Side-chain edits to a minibinder against a peptidase M15A C-terminal domain-containing protein

Target sequence, possibly a single domain of the protein: MQIKKGVILNGLNIKMRKVLTNANQVWGLHGKELCVTAGLDGAHSAGSLHYYGLAVDLRTRYFSGEVKKQIVGELQRALGDKYDVVAHRTHIHCEYDPKEVI

Starting binder, 81 residues: DEEEEARRQFRALKKEFVELSGGSEEEFNRLLSEIEREYRSPADLLRAVKEDEGAYLKVSRDSRVALVFLGDVPMVVRIEE

Here is the predicted structure of the unmutated complex.
């Protein structure tokens, strides 16, 4: 597993361990070493879960759109519904965002 | 027991750092010494990290490898150049 130079993981919430563990396995199955491209670092919108250590960005630019779609499904299934797996053009954003019950 | 388990985990971590991630044994020992200045033993470190809900890193001097402490099992990550 790699992290991109300048990525800050200090303060990353324990809920993100499941993300790193499962993503490392999924990337490996698709022939790539997982690279974390953002943690608590960078500029995000106010209230972004990145600032609370509840989100990470994962590199995907070396995958085809087909493989990337498969990875989203595989990772979402492995993490369950308390996690959101969102594809962007060059990365997958993964966050812990459990839904509250009314 | 806790001390033996902690020694086992640190042996595995050292193996990963040196053999799989390109770190040196000398650098691992230096990082371990930095950690031990904050904690009394390997078991105390792992207990404290397990109870602390946030992660932290110890980065190698050359900035190529890091020890990541997040929850119950520490890991080694490589830093992209």
């Amino acid at each position: 597993m790699q992290i991109k130079k300048g990525v800050i993981l200090n303060g990353l919430n324990i809920k993100m361990r499941k993300v790193l563990t499962n993503a490392n396995q999924v990337w490996g199955l698709h022939g790539k070493e997982l690279c974390v491209t953002a943690g608590l670092d960078g500029a995000h919108s106010a209230g972004s879960l990145h600032y609370y250590g509840l989100a990470v960005d994962l590199r995907t630019r070396y995958f085809s759109g087909e493989v990337k779609k498969q990875i989203v499904g595989e990772l979402q299934r492995a993490l369950g519904d308390k996690y959101d797996v969102v594809a962007h053009r060059t990365h997958i954003h993964c966050e812990y965002d459990p839904k509250e019950v009314i | 027991d806790e001390e033996e388990e902690a020694r086992r985990q640190f042996r595995a971590l050292k193996k990963e750092f040196v053999e799989l991630s390109g770190g040196s044994e000398e650098e691992f020992n230096r990082l371990l010494s930095e950690i031990e200045r904050e904690y009394r033993s390997p078991a105390d470190l792992l207990r404290a990290v397990k109870e602390d809900e946030g992660a932290y890193l110890k980065v190698s001097r050359d900035s190529r490898v890091a020890l990541v402490f997040l929850g119950d099992v520490p890991m080694v990550v490589r830093i992209e150049e």

The site has two main parts. In one, binder strand 3 pairs with the target's N-terminal segment through the backbones of R78 and E80, whose side chains form salt bridges with target E33 and R59, respectively. Alongside, binder M75, V77 and I79 cover target M1, I3 and K5. In the other, binder loops and L57 of strand 1 meet the target loop from L9 to N13 and the helical target residues I14 and R17.

Nothing here is measured in a laboratory: structures and outcomes alike are computed. Each trial alters the working design, the best so far, and is judged against it. Residues belong to the binder unless assigned to the target.

1. L70->E is predicted to destabilize the complex severely. In its loop, leucine rests against target L12, I14 and R17; with glutamate, the binder has no reliable placement. A charge is probably too costly on this largely nonpolar patch.

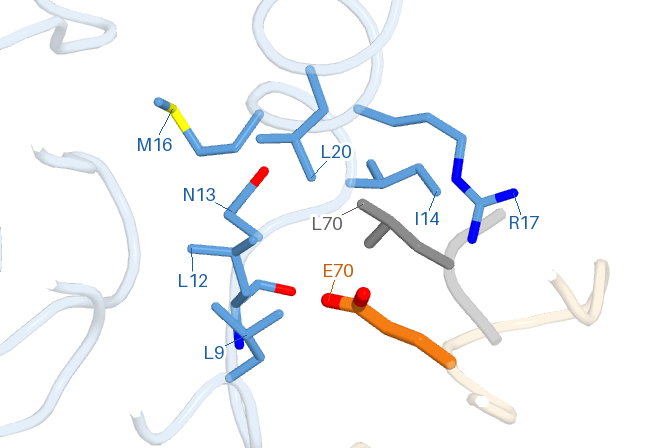
L70->E near target L12, I14 and R17, with the old side chain gray, the new one orange and target residues blue. Only one of the repeated predictions is pictured each time, with dashes for its possible hydrogen bonds; a bond that most other predictions lack is treated as absent in the text.

2. With E53->D, the design is predicted to bind worse. Either residue makes the same backbone hydrogen bond from this loop to target I14, so the contacts do not explain the cost of the shorter side chain.

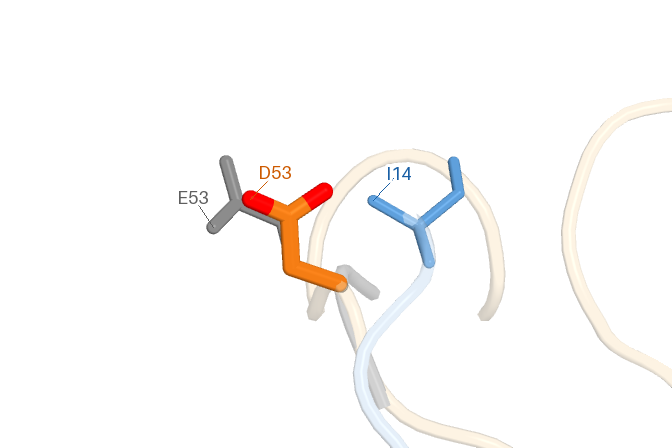
E53->D beside target I14.

3. I79->A is predicted to bind far worse. Isoleucine on strand 3 lies against target I3 and K5, whereas the alanine variant finds no dependable binding mode. Strand pairing seems to need nonpolar packing that a lone methyl group cannot supply.

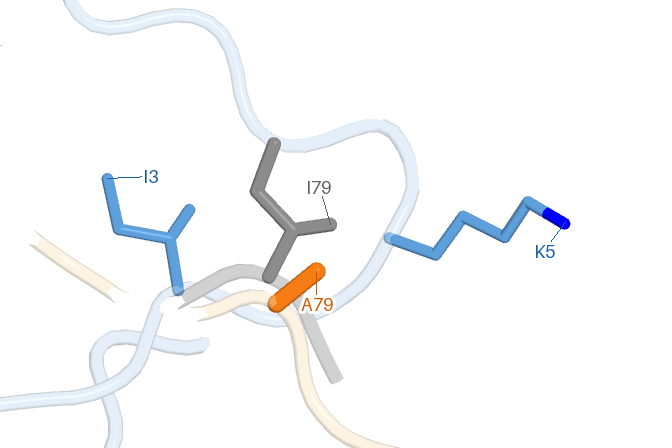
I79->A with target I3 and K5.

4. E4->R + L32->V is predicted to stabilize the complex, and both edits enter the working design. These positions, in helices 1 and 2, make no lasting target contact before or after. The benefit may be indirect, through charge or helix packing, and neither edit can be credited alone.

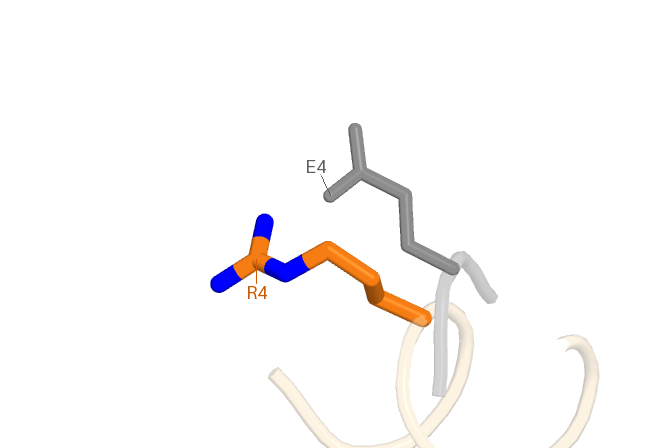
E4->R, with no target residue close enough to draw.

5. For F69->L, the prediction is much worse binding. Neither side chain on strand 2 engages the target, yet L57 loses its contact with target L9 while V73 gains packing against target R17. The aromatic ring may support the fold that positions these residues.

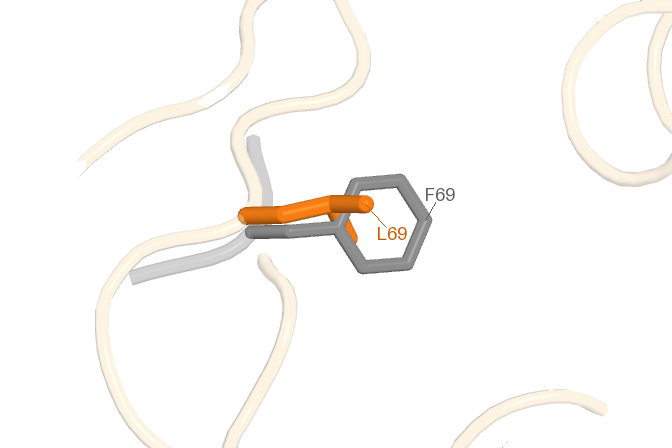
F69->L, with no target residue in drawing range.

6. A55->S is predicted to destabilize the complex. This loop alanine nestles against target L12 and bonds, backbone to backbone, with target G11 and L12. Serine hydrogen-bonds to the backbone of target L9, G11 and L12 but gives up the packing. Its bonds may not repay the cost of stripping water from a hydroxyl.

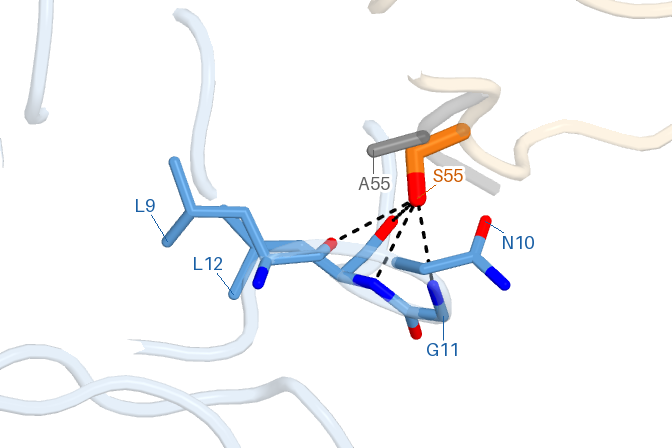
A55->S against target L9, N10, G11 and L12.

7. V49->E is predicted to bind far worse. Valine in helix 3 only grazes target I14, and glutamate holds no target contact. So small a loss hardly explains the outcome; the charge may disturb the binder's own packing.

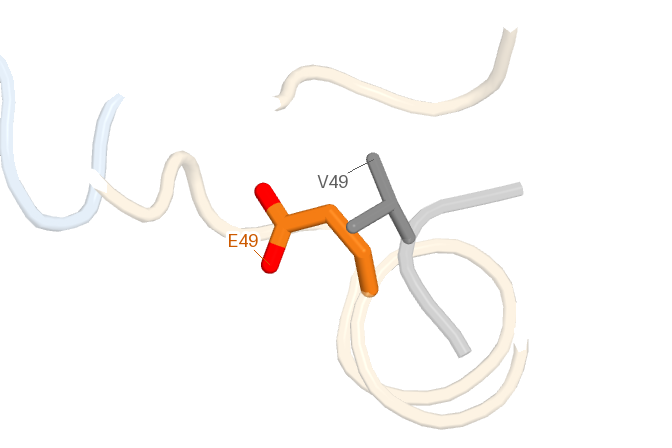
V49->E, with no target residue near enough to show.

8. Together, A55->S + G71->E are predicted to destabilize the complex greatly. Beforehand, A55 holds target G11 and L12, and the loop residue G71 brushes target I14. Afterwards, the binder cannot be placed with confidence. Serine alone costs less, which suggests that glutamate adds to the damage.

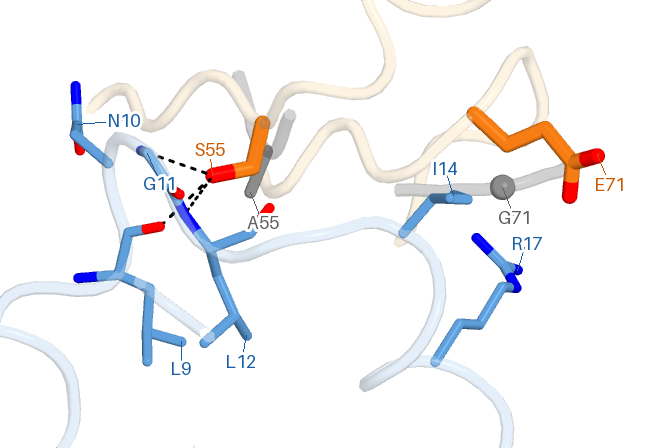
A55->S + G71->E with target L9 to L12, I14 and R17.

9. Much worse binding is predicted for E80->G + E81->R. Glycine keeps the strand's backbone bonds to target I3 and K5 but loses the salt bridge to target R59. Terminal residue 81 trades a light touch on target K5 for a backbone hydrogen bond with target R59. Lost charge pairing and a looser strand are plausible causes, though the edits are not tested separately.

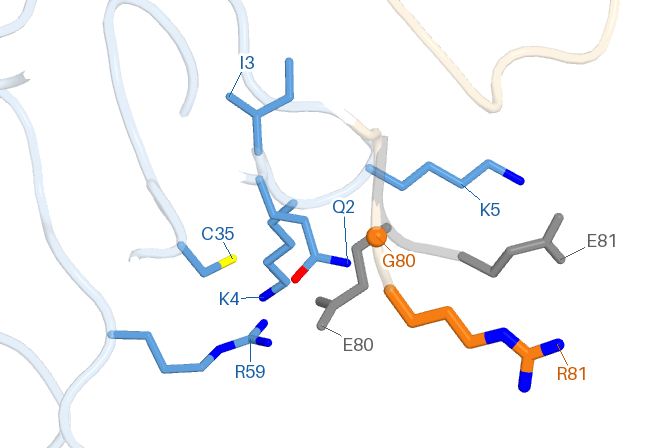
E80->G + E81->R near target I3, K5 and R59.

10. G71->E alone is predicted to destabilize the complex sharply. Glycine sits at the edge of target I14, and its replacement leaves no trustworthy bound arrangement. The loop may need glycine's small size or its unusual range of backbone angles.

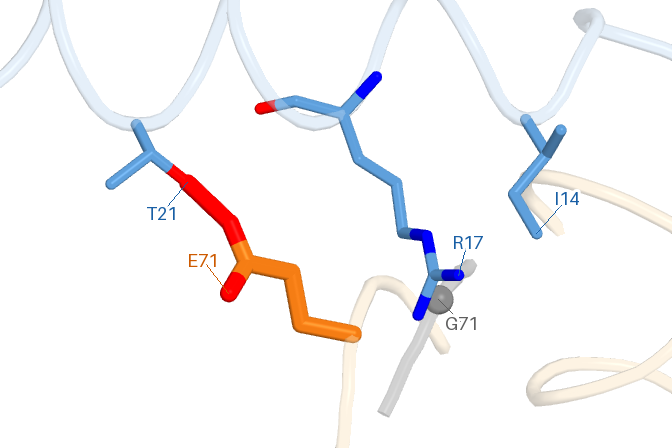
G71->E with target I14, R17 and T21.

11. The A55->G variant is predicted to bind worse. Backbone bonds to target G11 and L12 survive, but packing against target L12 goes, as does the contact of L57 with target N10. Alanine's methyl group appears to help seat the loop.

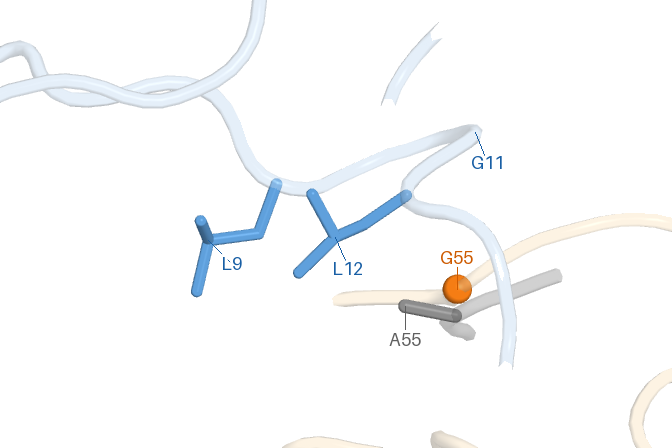
A55->G beside target L9, G11 and L12.

12. D52->G is predicted to bind better and joins the working design. Both residues merely skim target I14, so no new contact accounts for the gain. Glycine may relax the loop or spare it a charge near a nonpolar surface.

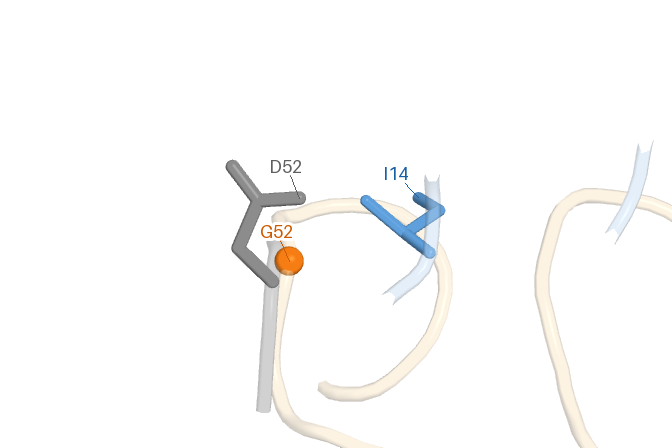
D52->G next to target I14.

13. L45->F + G71->E is predicted to destabilize the complex strongly. Position 45, in helix 3, has no lasting target contact either way. E71 presses on target I14, which glycine only brushes, but L70 loses that same partner. L57 also leaves target N10, and V73 loses its backbone hydrogen bond to target R17. Glutamate may displace its neighbours, while the share of F45 is unresolved.

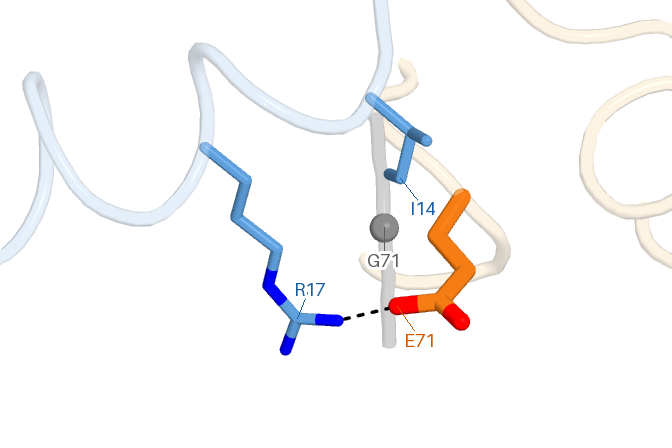
G71->E with target I14 and R17.

14. With E38->R, predicted binding is far worse. This helix 2 position has no steady target partner with either charge, yet L57 slips from target N10 and V77 from target M1. Charge reversal may perturb the fold, but the contacts give no direct cause.

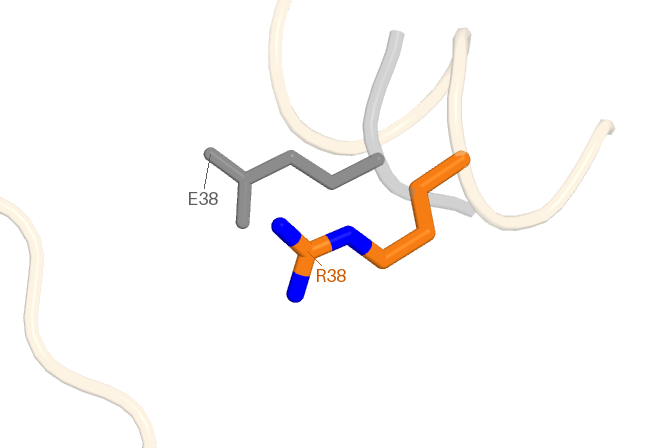
E38->R, too far from the target for any of its residues to be drawn.

15. G54->A is predicted to destabilize the complex. Glycine lightly touches target G11 and L12, while alanine packs against target G11. The closer contact may come at the expense of the loop's preferred shape.

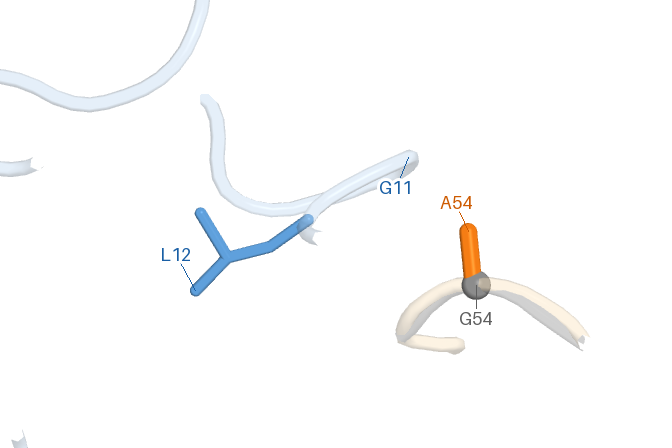
G54->A beside target G11 and L12.

16. G71->E, now in the design carrying G52, is predicted to bind far worse. Faint contacts with target I14 and R17 give way to packing and a salt bridge with target R17. Meanwhile L57 loses target L9 and N10, and L70 loses target L12. The new ion pair apparently cannot make up for the packing lost elsewhere.

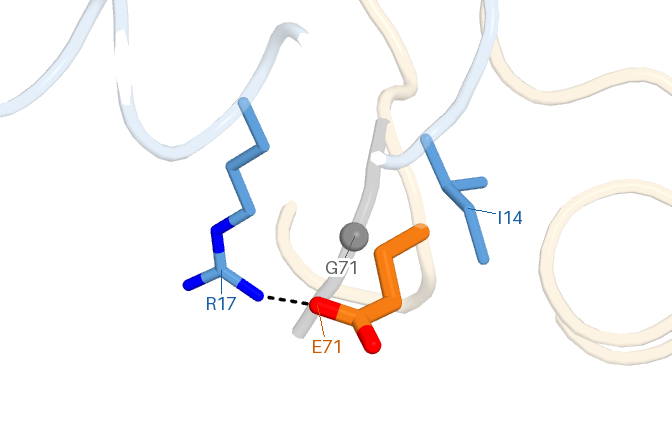
G71->E near target I14 and R17.

17. A large destabilization is predicted for V49->E + A55->S. Position 49 loses its slight contact with target I14, and position 55 retains only a hydrogen bond to the backbone of target L12. L57 also parts from target L9 and N10. Each edit is unfavorable alone, and combining them brings no rescue.

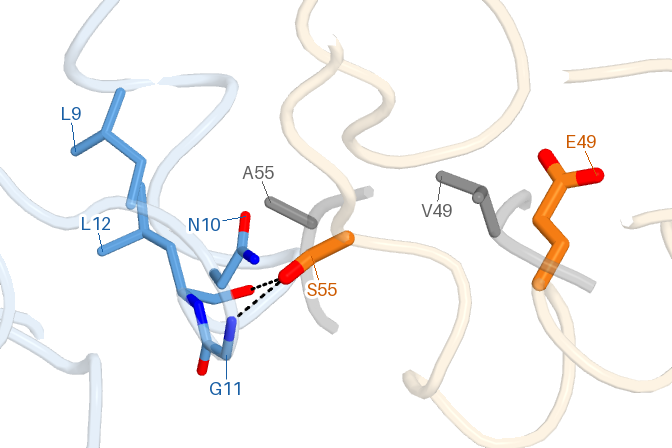
V49->E + A55->S with target L9, N10, G11 and L12.

18. L57->V is predicted to stabilize the complex and is kept in the working design. Both side chains lie against target L9 and N10, so the partners do not explain the gain. Valine's beta-branching favors strands and may hold strand 1 in place with less side-chain freedom to lose.

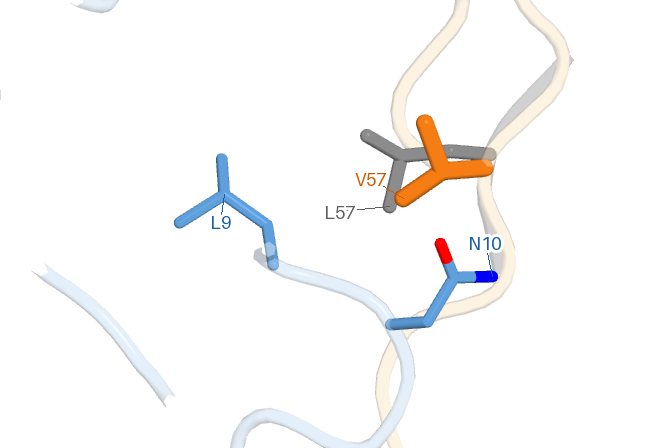
L57->V against target L9 and N10.

19. A55->L is predicted to bind much worse. Leucine still contacts target L12, but the backbone bonds to target G11 and L12 disappear. V57 loses target N10, L70 loses target L12 and V73 loses its bond to target R17, although V77 gains target Q2. The bulkier side chain probably wedges the loops apart.

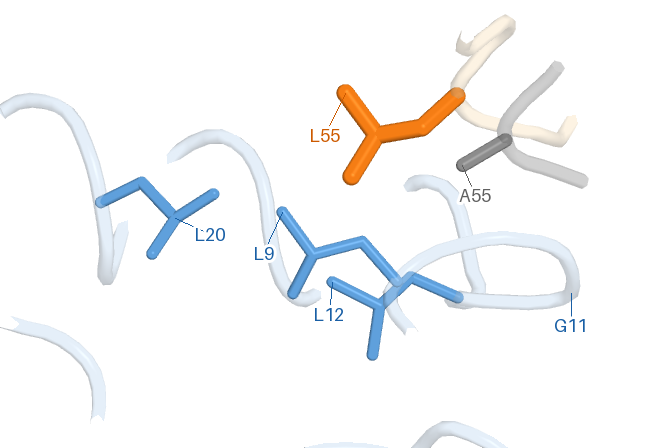
A55->L with target L9, G11, L12 and L20.

The best design overall carries E4->R + L32->V + D52->G + L57->V. It is predicted to bind far better than the starting binder, with a confidently modelled interface.

Final binder: DEEREARRQFRALKKEFVELSGGSEEEFNRLVSEIEREYRSPADLLRAVKEGEGAYVKVSRDSRVALVFLGDVPMVVRIEE

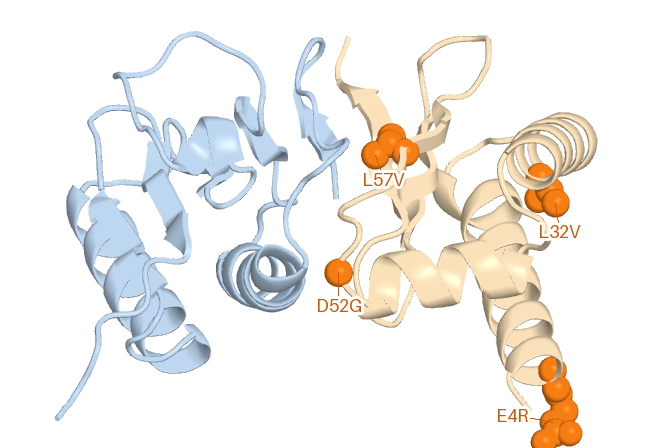
The whole final complex, with the target pale blue, the binder pale orange and side chains that differ from the start as orange spheres.

Against this target, the predictions favor a binder strand that pairs with the backbone of target M1 and I3. It carries nonpolar side chains at 75, 77 and 79, with more bulk than alanine at 79, and places R78 and E80 opposite target E33 and R59. Of these, only position 79 is tested alone.

Around the target's loop and helix, the predictions favor nonpolar L70 against target L12, I14 and R17, and valine over leucine at 57. Alanine suits position 55, where it supplies both packing and backbone pairing, a combination that glycine, serine and leucine each fail to keep. Glycine is preferred to the alternatives tried at 52, 54 and 71.

The predictions argue against glutamate at 49, 70 or 71, even where it gains a salt bridge, and against shortening E53 to aspartate. They also favor keeping F69 and E38, which appear to support the complex without steadily touching the target.